A tryptophan on a β-strand, with a broad ring and an NH able to donate a hydrogen bond, marks the site studied here. It belongs to a cellulose-binding domain-containing protein from the Mycobacterium ulcerans group, and the binder is a nanobody. All structures and binding outcomes here come from computation, and none from experiment.

Target: MLNGESCTSAPDLAPASAPPPPSADDAAATLAVISQWNTGFVANYEIANTGSTALDGWKLEFDLPADESVTRAWSSKLSKTGTHYVLTPESYNTTIAPGSSGTVGFQAAQTSTYSAPANCQLNGKTCGDGPAPTASVRH

Starting nanobody: EVQLVESGGGLVQAGGSLRLFCAASGFTVSDYYMAWLRQAPGKRREWVALIIDGGLTFYADSVKDRFTISRDNAKNTVSLQMNSLKPEDTAIYFCARYITGGRLLWGQGTQVTVSS

Structure prediction before any mutation:
């Protein structure tokens, strides 16, 4: 005769694994909204070289919804096709040294509520927004 | 040490004008994005005007064409000229410096009160 039920299991708290090593050719772009109002916003992208070699040339791309449009950019050259936007370097910020970053900014108009830029790519790779997780599994 | 000190606030009638000043020390205002924000009683602090390090200026819709942000590099100051003031402009006005990640350093503020 079995009398006794175990309590519910303890929380499943595994420790975070060790962080991955840095990559040699790693870069990220992170959006920071500087100012917002009813018909527009100003934002920066911080372009970080998180790798071990110089980043020579960068191309930052993103989409805005149809009710938003970039009207100005600075510290970069702006082009657009429909709702797709491309920022490329000026002569003075083409190269970003390892462990360093560069800042570019833009003003956008909006006709309804703010939506963040989407589909961010840096040199054809996803921008890797936000804080990195403390753990990655390598296999 | 980095400091921002606002001045020039006061009581003004609707339709009037007022000029705010922000004295900066410990850094050069032309090297940073500088802004004015305001906080009305019981409201969140809201952005009003921005001047970037290249000199371009930007304004909230509620103040566009009435307010002008400018800087005086010789005096290391930022100013806000406020024209055609309305009672809804009543607030504490803060000068701010942007730092990396969109974070702000701001001063103690100066009170603007617009009577109808």
């Amino acid at each position: 005769m079995l009398n006794g039920e175990s309590c519910t299991s303890a929380p499943d708290l595994a420790p975070a694994s060790a962080p991955p090593p840095p990559s040699a050719d790693d870069a990220a772009a992170t959006l920071a909204v500087i100012s917002q109002w009813n018909t527009g916003f100003v934002a920066n992208y911080e372009i970080a070289n998180t790798g071990s070699t110089a980043l020579d040339g960068w191309k930052l791309e993103f989409d805005l919804p149809a009710d938003e449009s970039v009207t100005r950019a600075w510290s970069s050259k702006l082009s657009k096709t429909g709702t797709h936007y491309v920022l490329t370097p000026e002569s003075y910020n083409t190269t970003i040294a390892p462990g360093s970053s560069g800042t570019v900014g833009f003003q956008a108009a909006q006709t309804s509520t703010y939506s963040a830029p989407a589909n961010c790519q840096l040199n054809g790779k996803t921008c890797g927004d936000g804080p990195a997780p403390t753990a990655s599994v390598r296999h | 040490e980095v400091q921002l000190v606002e001045s020039g606030g006061g009581l003004v009638q609707a339709g009037g004008s007022l000029r705010l000043f922000c004295a900066a020390s410990g850094f050069t205002v032309s090297d940073y994005y500088m802004a004015w924000l305001r906080q009305a009683p019981g409201k969140r602090r809201e952005w009003v005007a921005l001047i970037i390090d290249g000199g371009l200026t930007f304004y909230a819709d509620s103040v566009k064409d009435r307010f002008t942000i400018s800087r005086d590099n010789a005096k290391n100051t930022v100013s806000l000229q406020m024209n055609s003031l309305k009672p809804e402009d009543t607030a504490i006005y803060f000068c701010a410096r942007y730092i990396t990640g969109g974070r702000l350093l701001w001063g103690q503020g100066t009170q603007v009160t617009v009577s109808s």

Residues are numbered sequentially along each chain, without an antibody numbering scheme. Substitutions are always in the binder, and each variant is built on and compared with the working design, the best so far.

Initially, binder Tyr33, Leu50, Ile52, Leu56, Phe58 and Tyr98 cover a patch that includes the tryptophan, target Trp74, along with Ile34, Val42 and Arg72. From the binder's framework, Trp47 and Asp61 meet target Trp37 and its neighbors.

How does p.Phe58Ser + p.Tyr59Val, in CDR2, affect binding?

Prediction: The variant is a poorer predicted binder, with no reliable pose. Binder Phe58 rests against target Val42, Trp74 and Gln107, whereas Tyr59 only grazes target Trp37. Losing the phenyl ring is the likelier cause, though the substitutions are not separated.

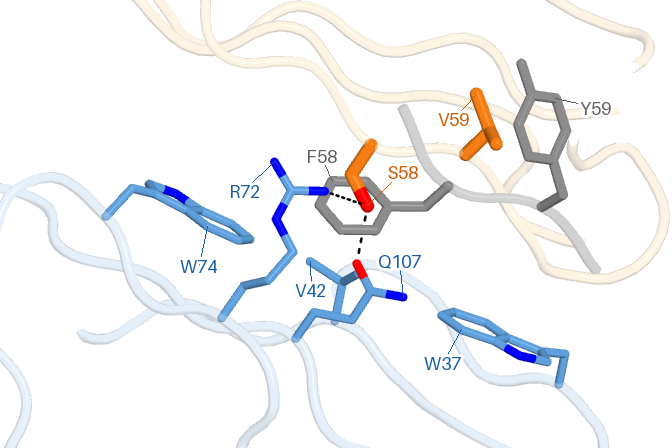
The p.Phe58Ser + p.Tyr59Val positions with target Trp37, Val42, Arg72, Trp74 and Gln107; old side chains are gray, new ones orange and target residues blue. Dashes in these pictures mark polar contacts in a single prediction; only those that persist from model to model count as bonds in the text.

What does p.Tyr98Trp do in CDR3?

Prediction: It scores below the working design and cannot be placed with confidence. Binder Tyr98 lies against target Ile34 and hydrogen-bonds to its backbone and to Ser35. Tryptophan stays aromatic, but its larger, hydroxyl-free ring may fit this spot less well.

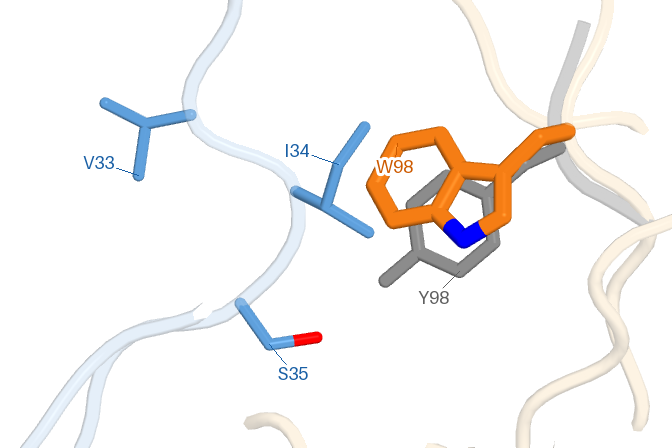
p.Tyr98Trp laid onto the earlier pose, with target Val33, Ile34 and Ser35.

What follows from p.Tyr33Phe + p.Gly102Asn?

Prediction: Predicted binding is much weaker, and the pose is uncertain. Binder Tyr33, in CDR1, contacts target Ile34, Asn44 and Trp74 and hydrogen-bonds to the latter two, which a phenylalanine side chain cannot do. Binder Gly102, in CDR3, just brushes target Ala32 and Ile34. Either change could contribute.

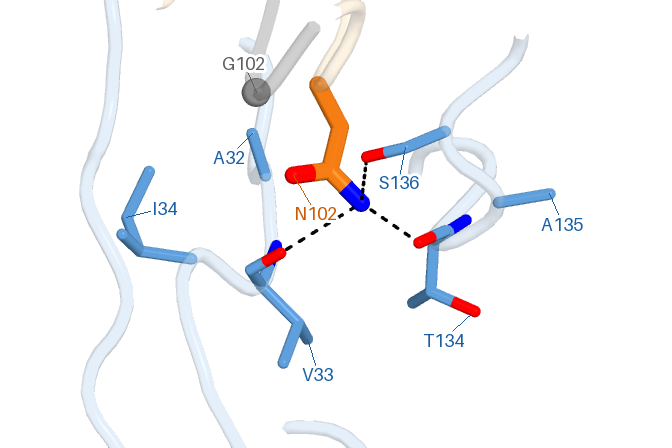
p.Gly102Asn near target Ala32, Val33 and Ile34.

How does p.Leu56Asp, in CDR2, compare?

Prediction: It scores about level with the working design, which is retained. Binder Leu56 leans on target Arg72, so an acid might be expected to form a salt bridge. Instead, the nanobody adopts a different pose in which Asp56 has no lasting target contact.

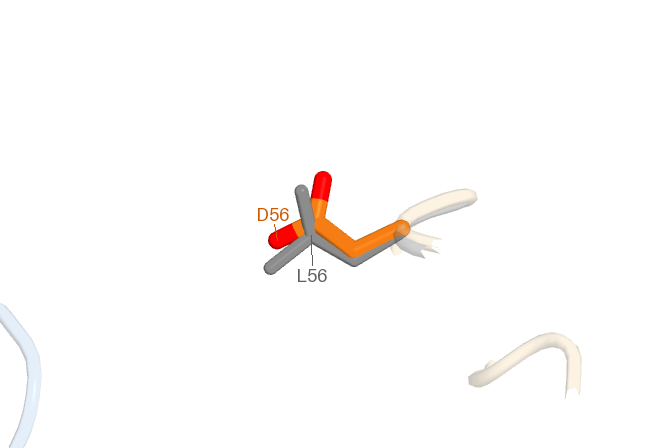
p.Leu56Asp with the old binder laid onto the new pose and no target residue near enough to draw.

What is the effect of p.Tyr33Trp + p.Leu56Pro?

Prediction: The pair is computed to be highly unfavorable, leaving no dependable pose. Tryptophan may crowd the space that binder Tyr33 fills among target Ile34, Asn44 and Trp74. Proline replaces the leucine touching target Arg72 and could also distort CDR2.

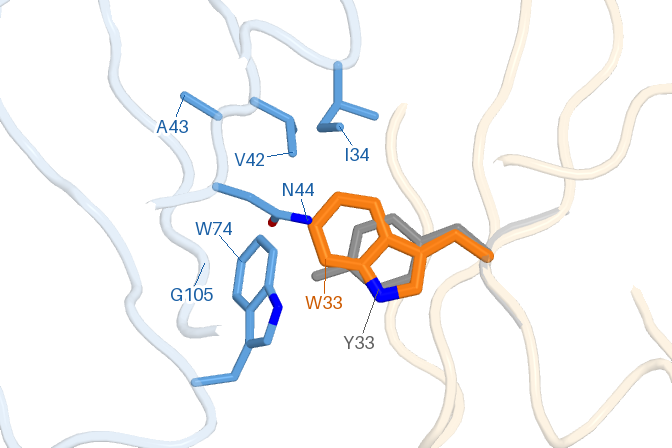
p.Tyr33Trp laid onto the earlier pose, with target residues including Ile34, Asn44 and Trp74.

How does p.Tyr33Glu fare?

Prediction: The variant is predicted to bind far worse, and its placement is unresolved. Glutamate can accept hydrogen bonds, but it removes the ring and would put a charge beside target Ile34 and Trp74. Polarity alone appears insufficient here.

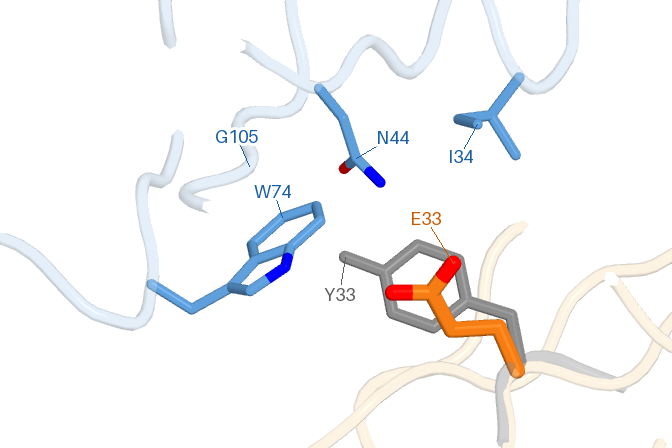
p.Tyr33Glu laid onto the earlier pose, with target Ile34, Asn44, Trp74 and Gly105.

What happens with p.Tyr33Phe by itself?

Prediction: Predicted binding is weaker, again without a trustworthy pose. Only the hydroxyl is removed, which suggests that its hydrogen bonds to target Asn44 and Trp74 matter. The loss is smaller than with glutamate, so the ring probably contributes too.

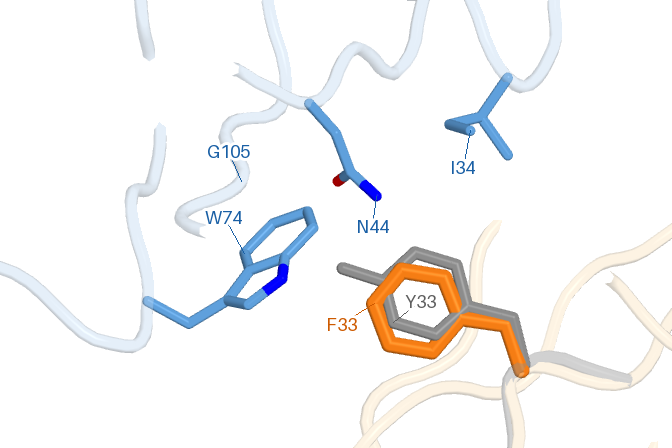
p.Tyr33Phe laid onto the earlier pose, with target Ile34, Asn44, Trp74 and Gly105.

Where does p.Tyr98Thr stand?

Prediction: It scores far below the working design and finds no convincing pose. Threonine keeps a hydroxyl but is probably too short to reach target Ile34 and Ser35 as tyrosine does. With the milder loss from tryptophan, this suggests a preference for a ring of tyrosine's size.

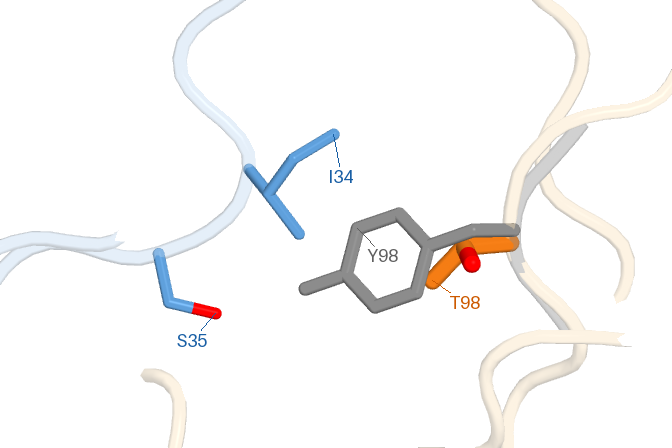
p.Tyr98Thr laid onto the earlier pose, with target Ile34 and Ser35.

What does p.Phe58Met change?

Prediction: The variant is a much poorer predicted binder, of uncertain placement. Methionine is hydrophobic but flexible, and may not replace a flat ring against target Val42, Trp74 and Gln107. The contacts do not explain why the earlier serine-containing pair loses less.

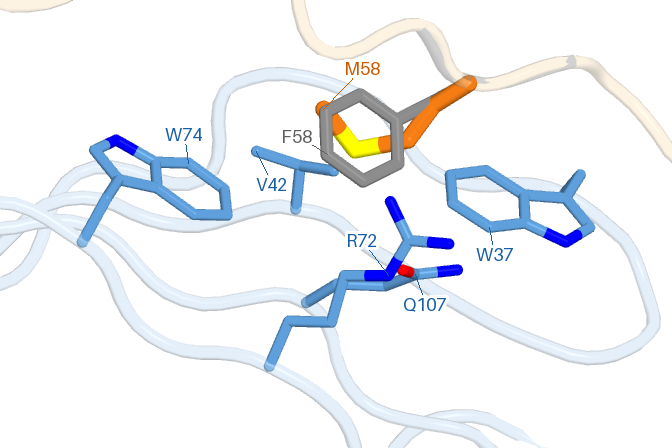
p.Phe58Met laid onto the earlier pose, with target Trp37, Val42, Arg72, Trp74 and Gln107.

How does the CDR2 pair p.Asp53His + p.Leu56Phe perform?

Prediction: It is predicted to bind far better and becomes the working design. The pose shifts, and binder His53 lightly touches target Trp74 and Ser75, where aspartate made no steady contact. Binder Phe56 lies against target Arg72 as leucine did, possibly adding a cation–π attraction. Neither substitution is tested alone, so the gain belongs to the pair.

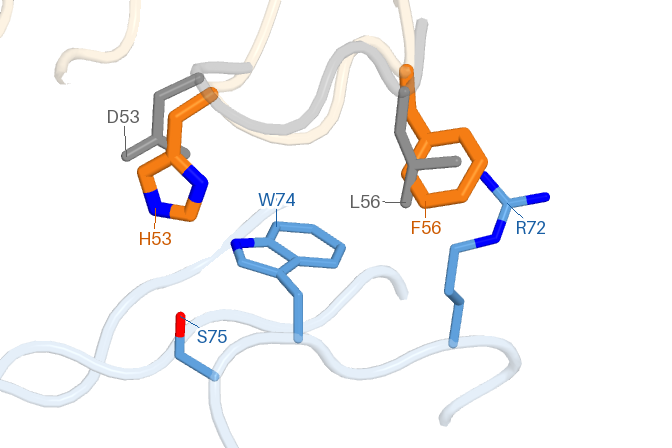
p.Asp53His + p.Leu56Phe with target Arg72, Trp74 and Ser75.

What comes of p.Tyr33Phe + p.Phe56Glu on this background?

Prediction: Predicted binding is far weaker. In a shifted pose, binder Phe33 touches target Trp74 and Thr103 without tyrosine's hydrogen bonds, and Glu56 fails to hold target Arg72. Binder Leu50 leaves target Ile34 and Val42, and Phe58 leaves target Trp37. New framework contacts, including a hydrogen bond from binder Arg44 to target Gln36, apparently do not compensate.

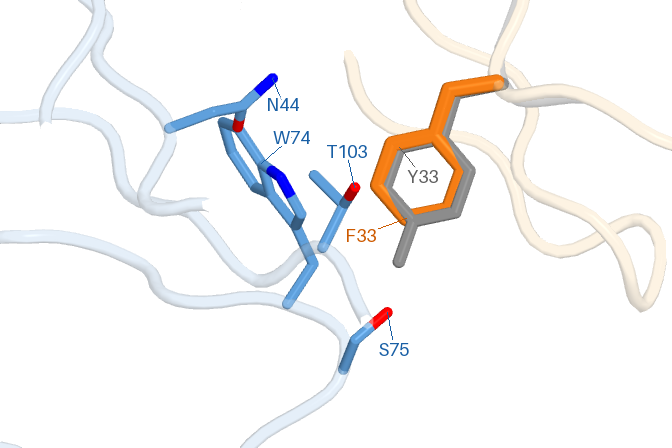
p.Tyr33Phe with the old binder laid onto the new pose, beside target Asn44, Trp74, Ser75 and Thr103.

How does p.Tyr59Trp + p.Tyr98Leu score?

Prediction: It falls far below the working design, with no reliable pose. Leucine cannot reproduce the hydrogen bond from binder Tyr98 to the backbone of target Ile34, and it lacks the ring. That fits the other losses at position 98, although extra bulk at binder position 59, beside target Trp37, may also count.

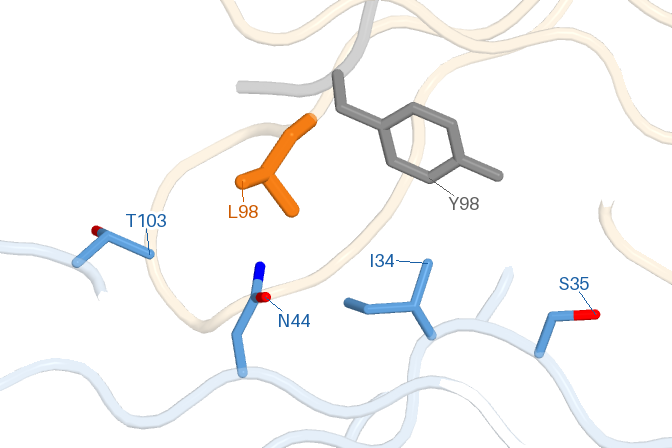
p.Tyr98Leu with target Ile34, Ser35, Asn44 and Thr103.

What results from p.Tyr33Phe + p.Thr100Gly?

Prediction: The combination is computed to be strongly unfavorable, and the pose is in doubt. Binder position 33 again loses its hydroxyl. Glycine also removes the side chain that binder Thr100 sets against target Glu46 and may loosen CDR3.

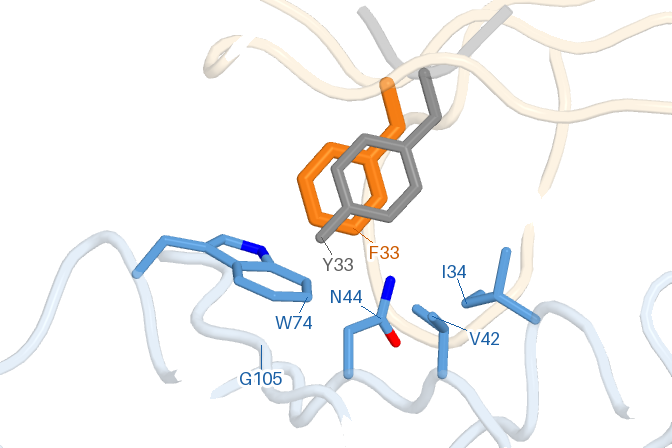
p.Tyr33Phe with target Ile34, Val42, Asn44, Trp74 and Gly105.

What does p.Leu104Trp do in CDR3?

Prediction: The variant is a better predicted binder and is carried forward. Binder Leu104 has no steady target contact, but the larger tryptophan reaches target Ile34, plausibly burying more hydrophobic surface. As the pose shifts, binder Thr100 and the Gly101 backbone gain hydrogen bonds to target Glu46, while Tyr98 loses its bond to the target Ile34 backbone. That bond thus seems dispensable in this design.

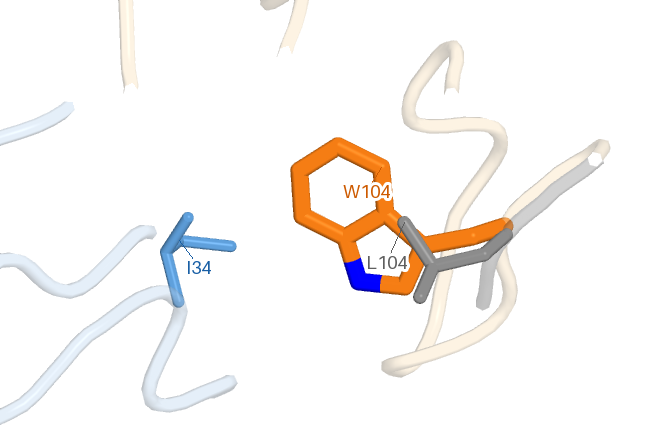
p.Leu104Trp with target Ile34.

How does p.Gly54Leu + p.Gly102Arg fare?

Prediction: It scores above the working design and replaces it. Binder Leu54, in CDR2, settles against target Trp74, where glycine made no lasting contact. Binder Arg102 only skims target Ala32, as glycine did, and the bond from the binder Gly101 backbone to target Glu46 disappears. The added hydrophobic contact is a plausible cause, but it is not isolated.

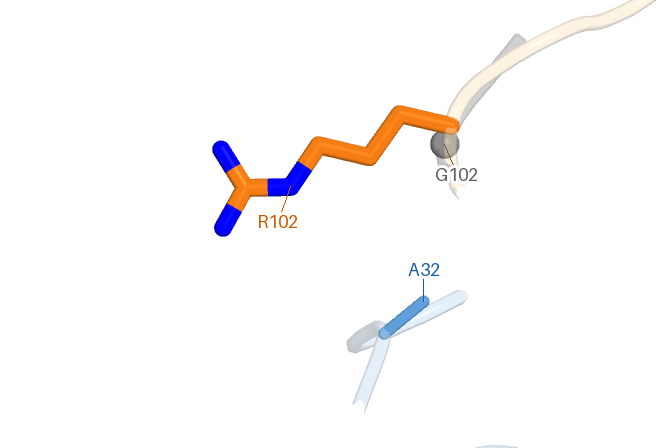
p.Gly102Arg with target Ala32.

What is the effect of p.Phe58Tyr + p.Gly101Asp?

Prediction: The variant is predicted to bind much worse and cannot be confidently placed. Binder Phe58 now lies against target Trp37, Val42 and Gln107, where an added hydroxyl may not fit. Binder Gly101 grazes target Ala32, Ile34 and Glu46, so aspartate could bring like charges together. Either could be responsible.

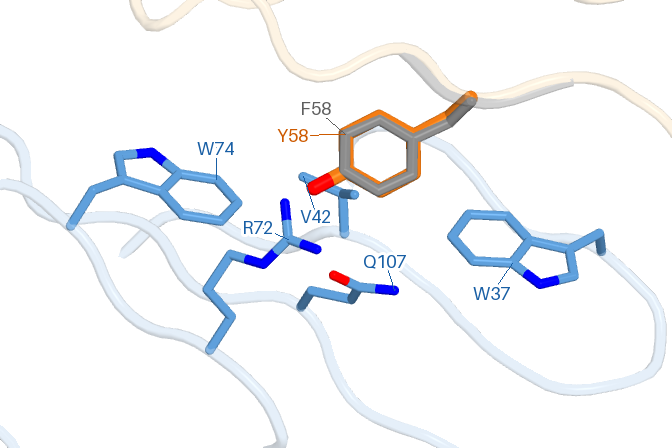
p.Phe58Tyr laid onto the earlier pose, with target Trp37, Val42, Arg72, Trp74 and Gln107.

The best design overall carries p.Asp53His + p.Gly54Leu + p.Leu56Phe + p.Gly102Arg + p.Leu104Trp. It is a far better predicted binder than the starting nanobody, and its interface is modelled with confidence.

Final nanobody: EVQLVESGGGLVQAGGSLRLFCAASGFTVSDYYMAWLRQAPGKRREWVALIIHLGFTFYADSVKDRFTISRDNAKNTVSLQMNSLKPEDTAIYFCARYITGRRWLWGQGTQVTVSS

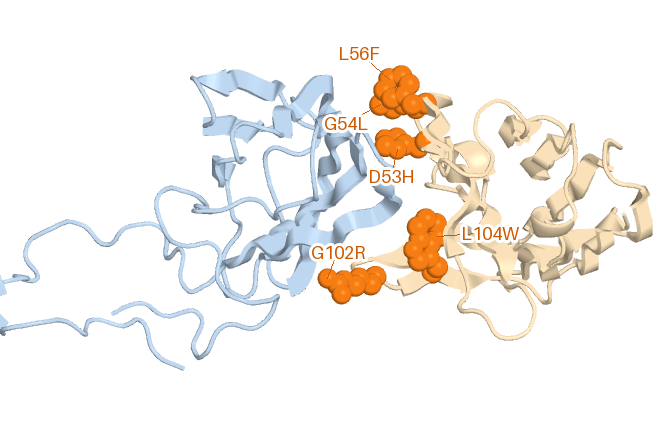
The final complex, with the target pale blue, the binder pale orange and side chains that differ from the start as orange spheres.

For this target, the predictions favor aromatic and hydrophobic side chains over Ile34, Val42 and Trp74, supported by well-placed hydrogen bonds. Binder position 33 is best served by tyrosine, whose ring fills the patch while its hydroxyl reaches target Asn44 and Trp74. Phenylalanine at binder position 58 and tyrosine at 98 also outscore every variant that replaces them. Binder Leu50 and Ile52, the framework residues Trp47 and Asp61 near target Trp37, and Thr100 at target Glu46 complete the modelled interface, though none is tested alone.

The predicted gains come from positions with little or modest initial contact: tryptophan at 104 against target Ile34 and, as parts of pairs, leucine at 54 against target Trp74 and phenylalanine at 56 against target Arg72. The predictions argue against shrinking, enlarging or charging the established aromatic side chains, and against counting on an acid at binder position 56 to pair with target Arg72.